# Reshaping an antibody against an SCP2 domain-containing protein

Our target is an SCP2 domain-containing protein from Actinomycetes: MVATVDQCRAAVLRLAERIATDKRAAGFDRTISAAVTDLGVVFHGRLRDGVLQEISTHPATDAVPAAQVRLELRGDDLLALASGRLSFVESWLTGRIRIQASLGDLLQLRKLL

We start from this antibody Fv, with each chain numbered sequentially: VH: QVQLVQSGAEVKKPGSSVKVSCKASGGSIIGLIINWVRQAPGQGLEWMGGILISLGATNYAQKFQGRVTITADKSTSTAYMELSSLRSEDTAVYYCAREEFFSPGGSDYFDVWGQGTTVTVSS VL: QSVLTQPPSASGTPGQRVTISCSGSSSNIENQGVNWYQQLPGTAPKLLIYDNNKRASGVPDRFSGSKSGTSASLAISGLQSEDEADYYCAAFDSSLNGHVFGGGIKLTVL

Predicted complex (target, then binder):
Amino acid sequence: MVATVDQCRAAVLRLAERIATDKRAAGFDRTISAAVTDLGVVFHGRLRDGVLQEISTHPATDAVPAAQVRLELRGDDLLALASGRLSFVESWLTGRIRIQASLGDLLQLRKLL
Amino acid sequence: QVQLVQSGAEVKKPGSSVKVSCKASGGSIIGLIINWVRQAPGQGLEWMGGILISLGATNYAQKFQGRVTITADKSTSTAYMELSSLRSEDTAVYYCAREEFFSPGGSDYFDVWGQGTTVTVSS
Amino acid sequence: QSVLTQPPSASGTPGQRVTISCSGSSSNIENQGVNWYQQLPGTAPKLLIYDNNKRASGVPDRFSGSKSGTSASLAISGLQSEDEADYYCAAFDSSLNGHVFGGGIKLTVL
């Protein structure tokens, strides 16, 4: 099954809503990007106080704004994360997701996802 | 059993830098985080920063940002902490401590500590 | 000027129950796991309690931890002379994006 850009955008928003309900996310303010490798697009936004703001979608061939947390994954894996079929920690451990972030951001993200 | 063994005591002059090593043995490196915590004479514990060795991802306390550099050598399971522009106030025992990234529930405690490295900064 | 606040000292007599306190905020103690470390004179700290109330391996069950709101407590029942040490509370702080410690409390056994 091949994920669409629209499905992946909806998945990004669903993940953001899950974070918004977690009190441990209070004070978390980071720019985030998700490169969807099989679709050739990058989602970029700012997650602040559990709200994903300033959302933009970029072709992977374009210059993309810098992000403090940078994810790289396939579209189907993004959908699976959003639905809860795939855990963030297991995905990272098995190499399904690549992530670049500070250790402090990783420690907070492992708790929220 | 995981063990952390640190390099030996150092005596330094103000303005110089010090690099302390912390070698981990007896455990998996995959989720291994090495944190650095110092304790000045008669004072409490103060977190300085840490590194997830497998990725090289670092985290620094704001107080030390710009003066501390934490690095690692994955092949030897060794973390390093370098503190620059030393002052007499940097005289302390420097500890490394292990944190497991893949702990259940994302728990963030330090379960194994090194023996400590005394750094004396005197003119 | 520790982020977490502990009184500087406490005391008790052998056999008593003592409670050691730690105060923080919503960005640390309230919403994060609280850890306790014991430091005997001249030694490295040792993990005592993690994740609010879980004892580390080898720690006697007379040590217990709890928290309520922005405050945490370490209780020691059946106090013994070897419990004389410095005790530190610790937690991750989401606003500072890093670990914070209390100033430590020196427990004297009289």

Every structure here comes from a model, and every binding effect is predicted rather than measured.

## The heavy chain and the hydrophobic patch

Here is the call for heavy p.Ile33Leu with heavy p.Phe101Leu: predicted binding is up. Heavy residue 33 shifts from target Leu103 to Leu107. The phenylalanine lies against target Trp92, Leu106, Leu107 and Arg110, while the smaller leucine meets Val89 and Arg110. The hydrophobic surfaces may fit together better, though we cannot credit either replacement alone. We carry both forward.

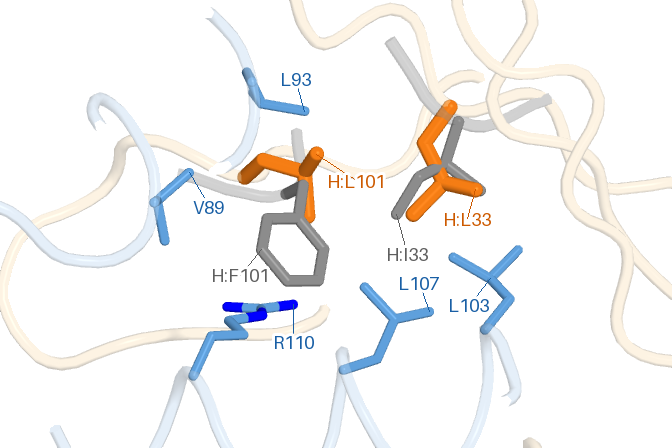
Heavy p.Ile33Leu and p.Phe101Leu, with the old binder laid onto the new pose, show old side chains in gray, new in orange, and target Val89, Leu93, Leu103, Leu107 and Arg110 in blue. Each close-up shows one of several predicted models, with close polar atoms joined by dashes; only those that persist from model to model count as bonds in the text.

Heavy p.Leu55Ala leaves predicted binding essentially unchanged. Leucine rests on target Trp92, whereas alanine finds no lasting partner, so that contact seems dispensable. The best design so far keeps its leucine.

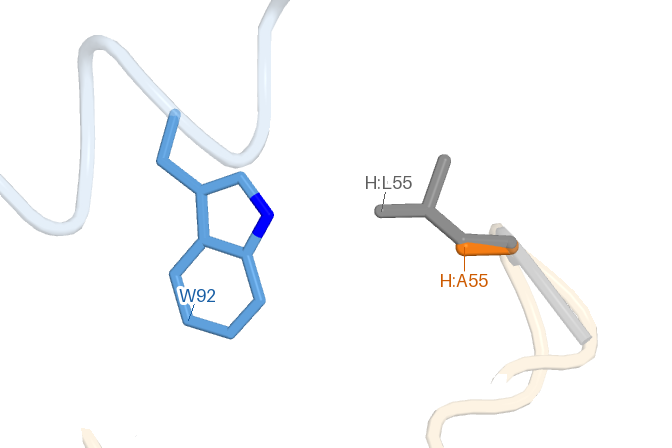
Heavy p.Leu55Ala is shown with target Trp92.

From what the model says, heavy p.Leu101Tyr with light p.Asn97Gly likely diminishes binding. Tyrosine trades packing against target Val89 and Arg110 for Leu107 and a backbone hydrogen bond to Arg110. Glycine loses the asparagine's hydrogen bonds to target Asp105 and Gln108 and only grazes Gly104. We keep neither replacement.

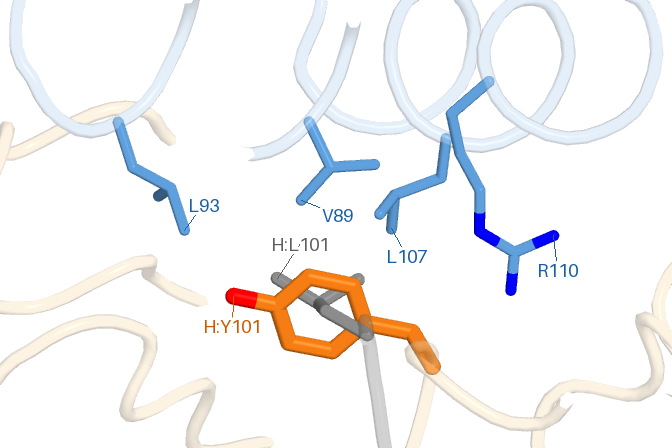
Heavy p.Leu101Tyr appears with target Val89, Leu93, Leu107 and Arg110.

For heavy p.Leu101Tyr alone, the call is that predicted binding is flat. Tyrosine makes the same trade toward target Leu107, which points to the lost light Asn97 as the likely problem in the previous variant. Leucine stays.

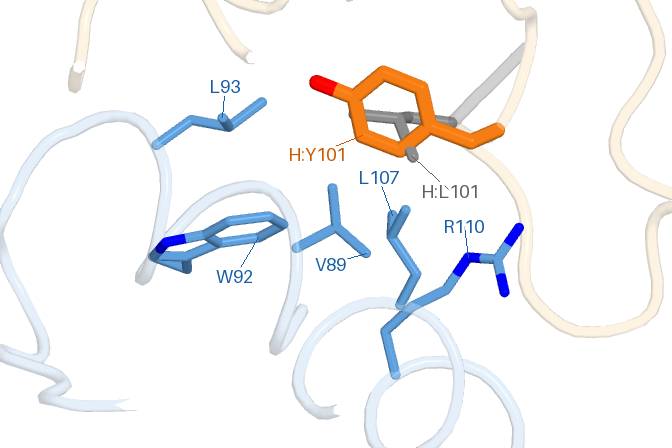
Heavy p.Leu101Tyr is drawn with target Val89, Trp92, Leu93, Leu107 and Arg110.

## The light chain and the polar rim

Light p.Asn31Ser leaves modelled binding about where it is. In CDR-L1, asparagine sits against target Lys23 and Ala26, which the shorter serine merely brushes. Those contacts apparently contribute little, and we stay with asparagine.

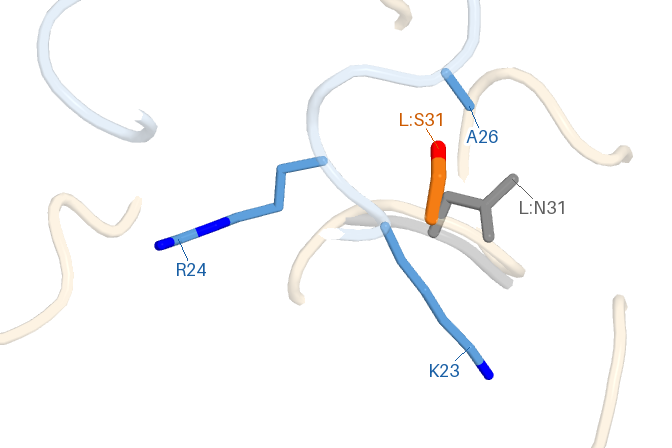
Light p.Asn31Ser is shown with target Lys23, Arg24 and Ala26.

The model suggests that light p.Gln32Glu with light p.Phe92Asp likely diminishes binding. Both acids form salt bridges with target Lys111. However, we lose the glutamine's hydrogen bond to the target Arg24 backbone, and target Gln108 loses both the phenylalanine ring and its bond to light Asn97. The new charge pairs may not repay those losses and the cost of shedding water. Neither is kept.

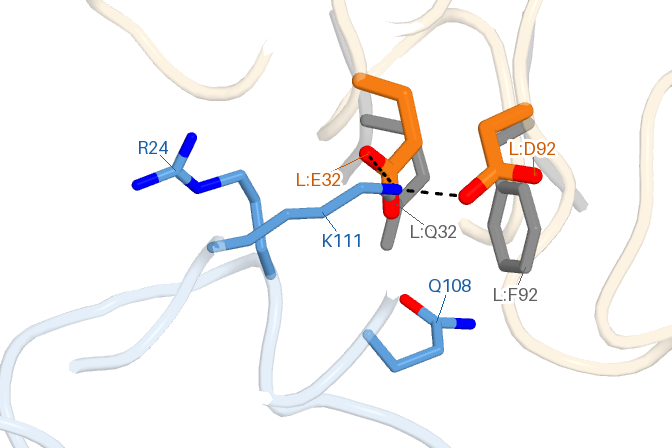
Light p.Gln32Glu and p.Phe92Asp appear with target Arg24, Gln108 and Lys111.

Here is the call for heavy p.Leu55Asp with light p.Asn31Glu: computed binding is flat. Aspartate gives up target Trp92, as alanine does. Glutamate loosens the contact with target Lys23 and Ala26 and forms no salt bridge, despite the positive charges nearby. Both positions look tolerant, and we leave them alone.

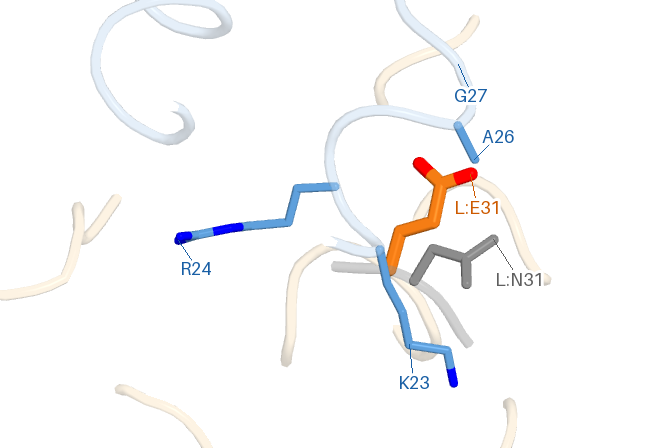
Light p.Asn31Glu is drawn with target Lys23, Arg24, Ala26 and Gly27.

## The loops along the target helices

Heavy p.Gly50Tyr is predicted to weaken binding. Glycine, at the base of CDR-H2, hardly reaches target Leu103, while tyrosine meets both Leu103 and Leu107. But heavy Leu52 leaves target Leu93, and heavy Asn59 leaves target Leu103. Perhaps the rigid ring and its polar hydroxyl fit this space poorly. We set it aside.

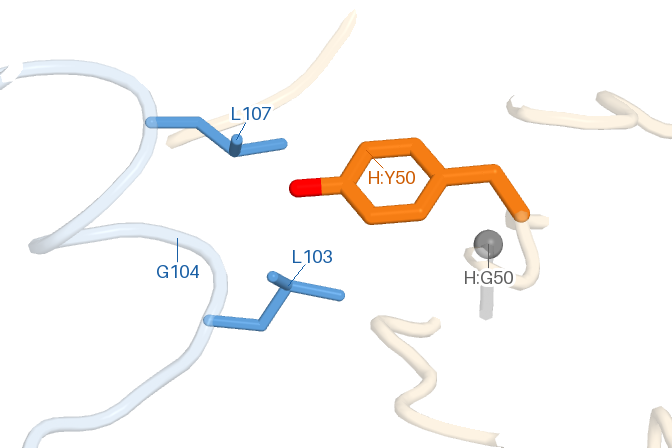
Heavy p.Gly50Tyr is shown with target Leu103, Gly104 and Leu107.

From what the model says, heavy p.Gly31Trp with light p.Gln32Trp likely diminishes binding. The heavy tryptophan covers target Leu93 and Thr94, where glycine only skims Leu93. The light tryptophan lies across target Arg24, Gln108 and Lys111 but forfeits the glutamine's hydrogen bonds. Heavy Ile30 and Leu52 also lose hydrophobic contacts, so the added bulk may displace useful interactions. We drop both replacements.

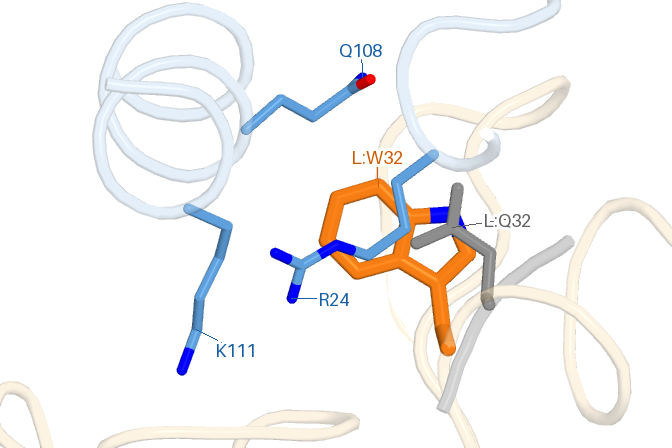
Light p.Gln32Trp appears with target Arg24, Gln108 and Lys111.

The call for heavy p.Ser107Ile, in CDR-H3, is that predicted binding is flat. Isoleucine leans on target Arg110 and Lys111, but the backbone hydrogen bonds from heavy residues 105 to 107 disappear. Gain and loss plausibly cancel, and serine stays.

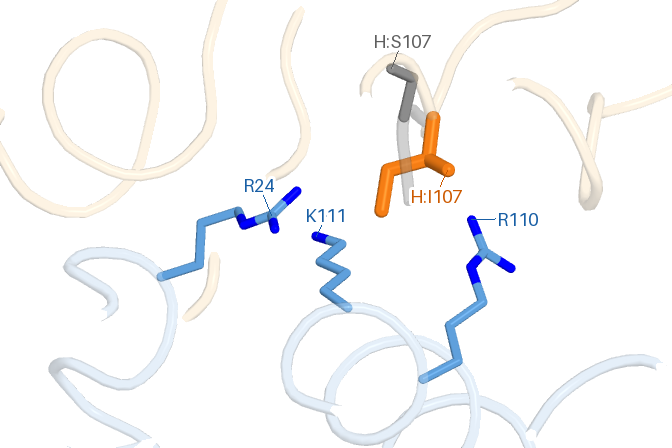
Heavy p.Ser107Ile is drawn with target Arg24, Arg110 and Lys111.

Heavy p.Glu100Asp with heavy p.Leu101Phe weakens modelled binding. Aspartate's backbone bonds to target Arg110, which glutamate scarcely meets, and phenylalanine recovers its original contacts. Meanwhile, heavy Leu33 loses target Leu107, and heavy Leu52 loses target Leu93. The ring may compete with its neighbours, although we cannot separate its effect from the aspartate's. Neither goes forward.

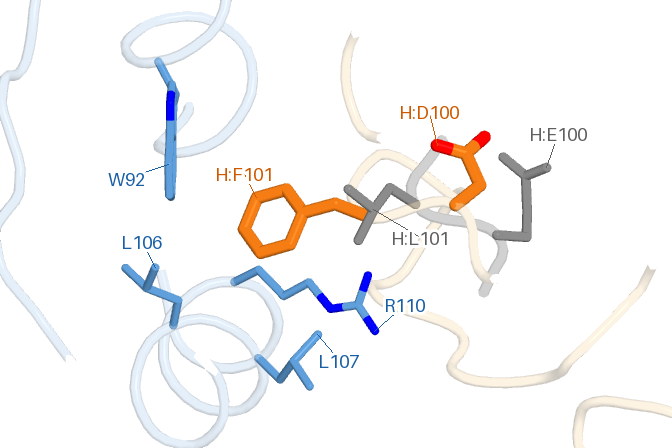
Heavy p.Glu100Asp and p.Leu101Phe appear with target Trp92, Leu106, Leu107 and Arg110, the old binder laid onto the new pose.

According to the model, heavy p.Gly50Leu with heavy p.Glu99Gln likely enhances binding. Leucine nestles against target Leu103 and Leu107, where glycine offers almost nothing, and heavy Leu101 gains target Trp92 and Leu93. Glutamine surrenders the salt bridge to target Arg110. A flexible aliphatic chain may suit this patch better than tyrosine, or removing a charge may help; no variant isolates either. Both join the best design so far.

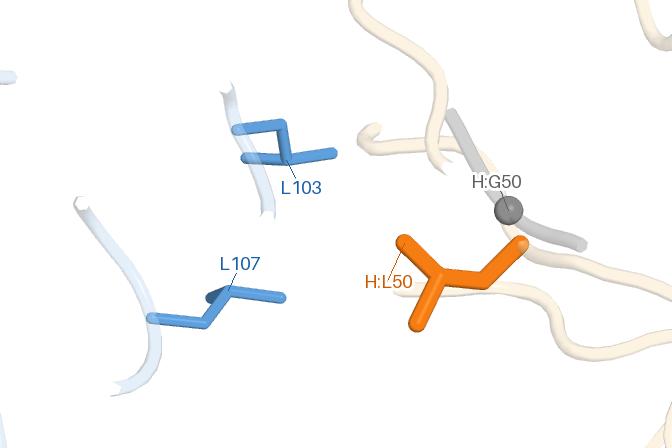
Heavy p.Gly50Leu is shown with target Leu103 and Leu107.

Here is the call for heavy p.Leu50Tyr with light p.Asn97Gly: predicted binding is down. Tyrosine touches the same target leucines, while glycine loses the hydrogen bond to target Gln108 and most contact with Gly104. Each new residue features in an earlier setback, so either could be responsible. We keep neither.

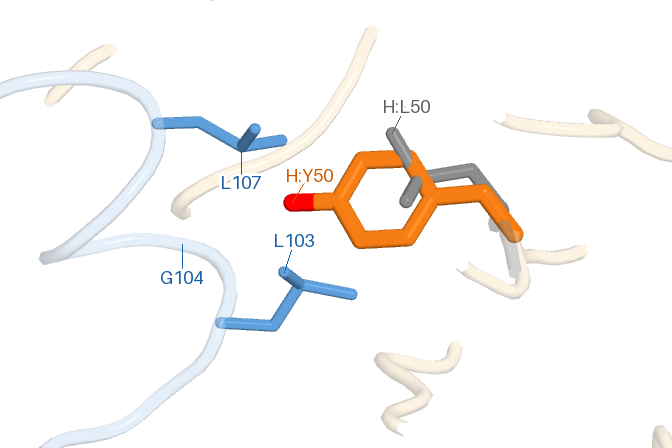
Heavy p.Leu50Tyr appears with target Leu103, Gly104 and Leu107.

Heavy p.Asn59Leu with heavy p.Leu101Ala is expected to weaken binding. The new leucine firms up a faint contact with target Gly104. Alanine, though, is too short to maintain the packing against target Val89, Trp92, Leu93 and Arg110. That gap seems the likelier cause, but the pair cannot prove it. Both are dropped.

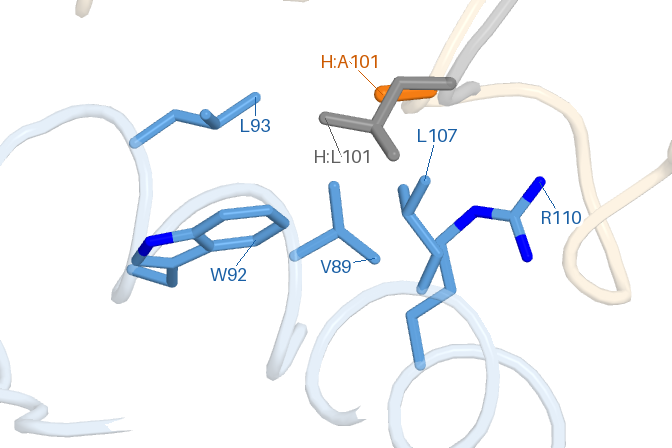
Heavy p.Leu101Ala is drawn with target Val89, Trp92, Leu93, Leu107 and Arg110.

## The CDR3 loops and their neighbours

From what the model says, light p.Ser95Asp likely has no effect on binding. This CDR-L3 serine has no consistent partner, and aspartate only brushes target Gly27, which offers no charge to pair with. Serine remains.

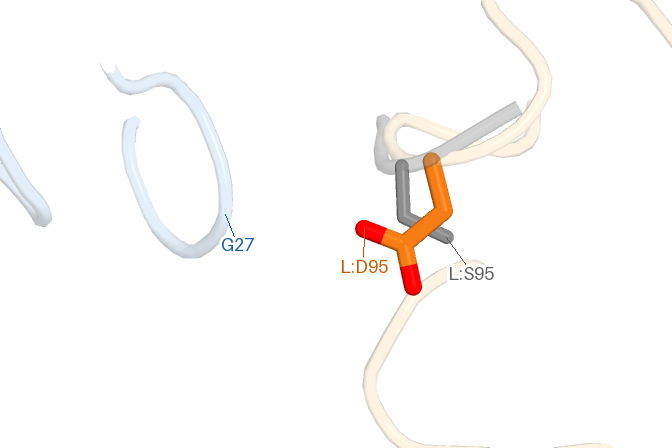
Light p.Ser95Asp is shown with target Gly27.

For heavy p.Gly106Ile, the call is that predicted binding is up. The backbone keeps its hydrogen bond to target Arg110, and the new side chain settles against Lys111, probably using the lysine's hydrocarbon stem. Other contacts shift too: heavy Ile30 and Leu52 regain target Leu93, while heavy Leu101 trades target Trp92 and Leu93 for Leu107. Unlike isoleucine at heavy 107, this one adds packing without sacrificing its own hydrogen bond, which may explain the difference. We carry it forward.

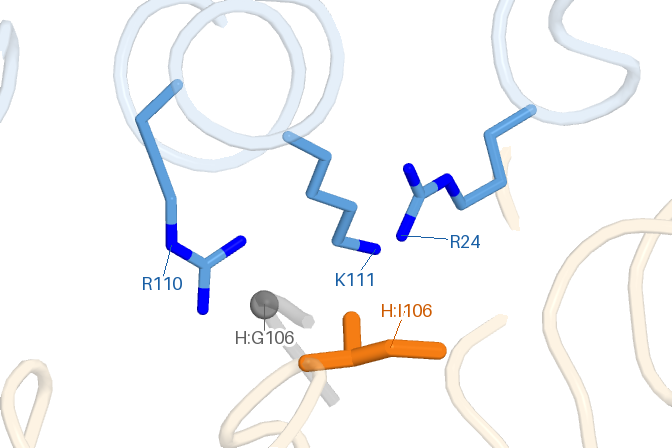
Heavy p.Gly106Ile appears with target Arg24, Arg110 and Lys111.

Heavy p.Leu52Ala with light p.Phe92Thr greatly weakens predicted binding. Leucine spans target Trp92, Leu93 and Leu103, whereas alanine just grazes Leu103. Threonine abandons the phenylalanine's contact with target Gln108, and heavy Ile106 and Ser107 lose their backbone bonds to target Arg110. Shrinking both side chains seems to unsettle the wider interface, so we keep neither replacement.

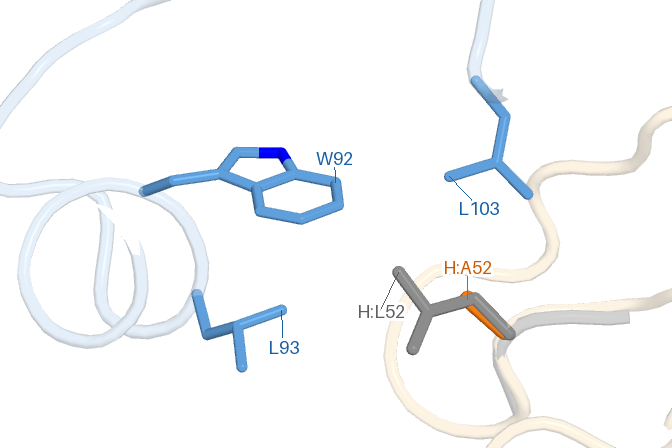
Heavy p.Leu52Ala is drawn with target Trp92, Leu93 and Leu103.

## The whole interface

The best design overall carries heavy p.Ile33Leu, p.Gly50Leu, p.Glu99Gln, p.Phe101Leu and p.Gly106Ile. Its interface is confidently modelled, and its predicted binding is far better than the starting design's.

Here is its sequence: VH: QVQLVQSGAEVKKPGSSVKVSCKASGGSIIGLLINWVRQAPGQGLEWMGLILISLGATNYAQKFQGRVTITADKSTSTAYMELSSLRSEDTAVYYCARQELFSPGISDYFDVWGQGTTVTVSS VL: QSVLTQPPSASGTPGQRVTISCSGSSSNIENQGVNWYQQLPGTAPKLLIYDNNKRASGVPDRFSGSKSGTSASLAISGLQSEDEADYYCAAFDSSLNGHVFGGGIKLTVL

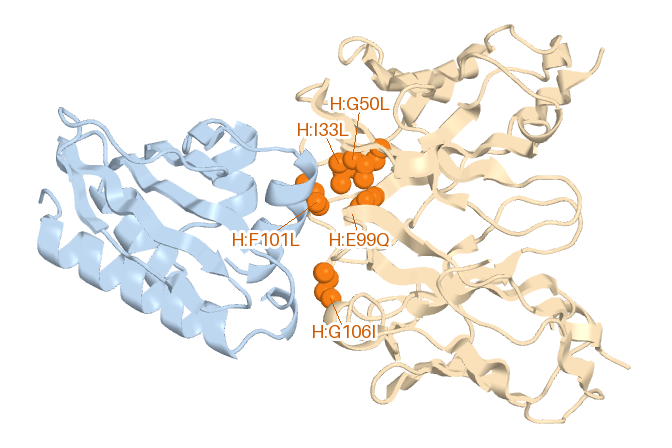
The final complex shows the target in pale blue and the binder in pale orange, with side chains that differ from the start as orange spheres.

So what does this target want? The predictions favor leucines at heavy 33, 50, 52 and 101, covering the hydrophobic patch of target Val89, Trp92, Leu93, Leu103 and Leu107. At target Arg110 and Lys111, they favor isoleucine at heavy 106, alongside the loop's backbone hydrogen bonds and the salt bridges from heavy Asp108, itself untested. On the light chain, they favor hydrogen-bonding amides at 32 and 97 and phenylalanine at 92, though much of this evidence comes from paired replacements.

Heavy 55, light 31 and light 95 appear tolerant. The predictions argue against tyrosine at heavy 50, tryptophans together at heavy 31 and light 32, shrinking the central hydrophobic side chains, and trading well-placed hydrogen bonds and packing for extra salt bridges.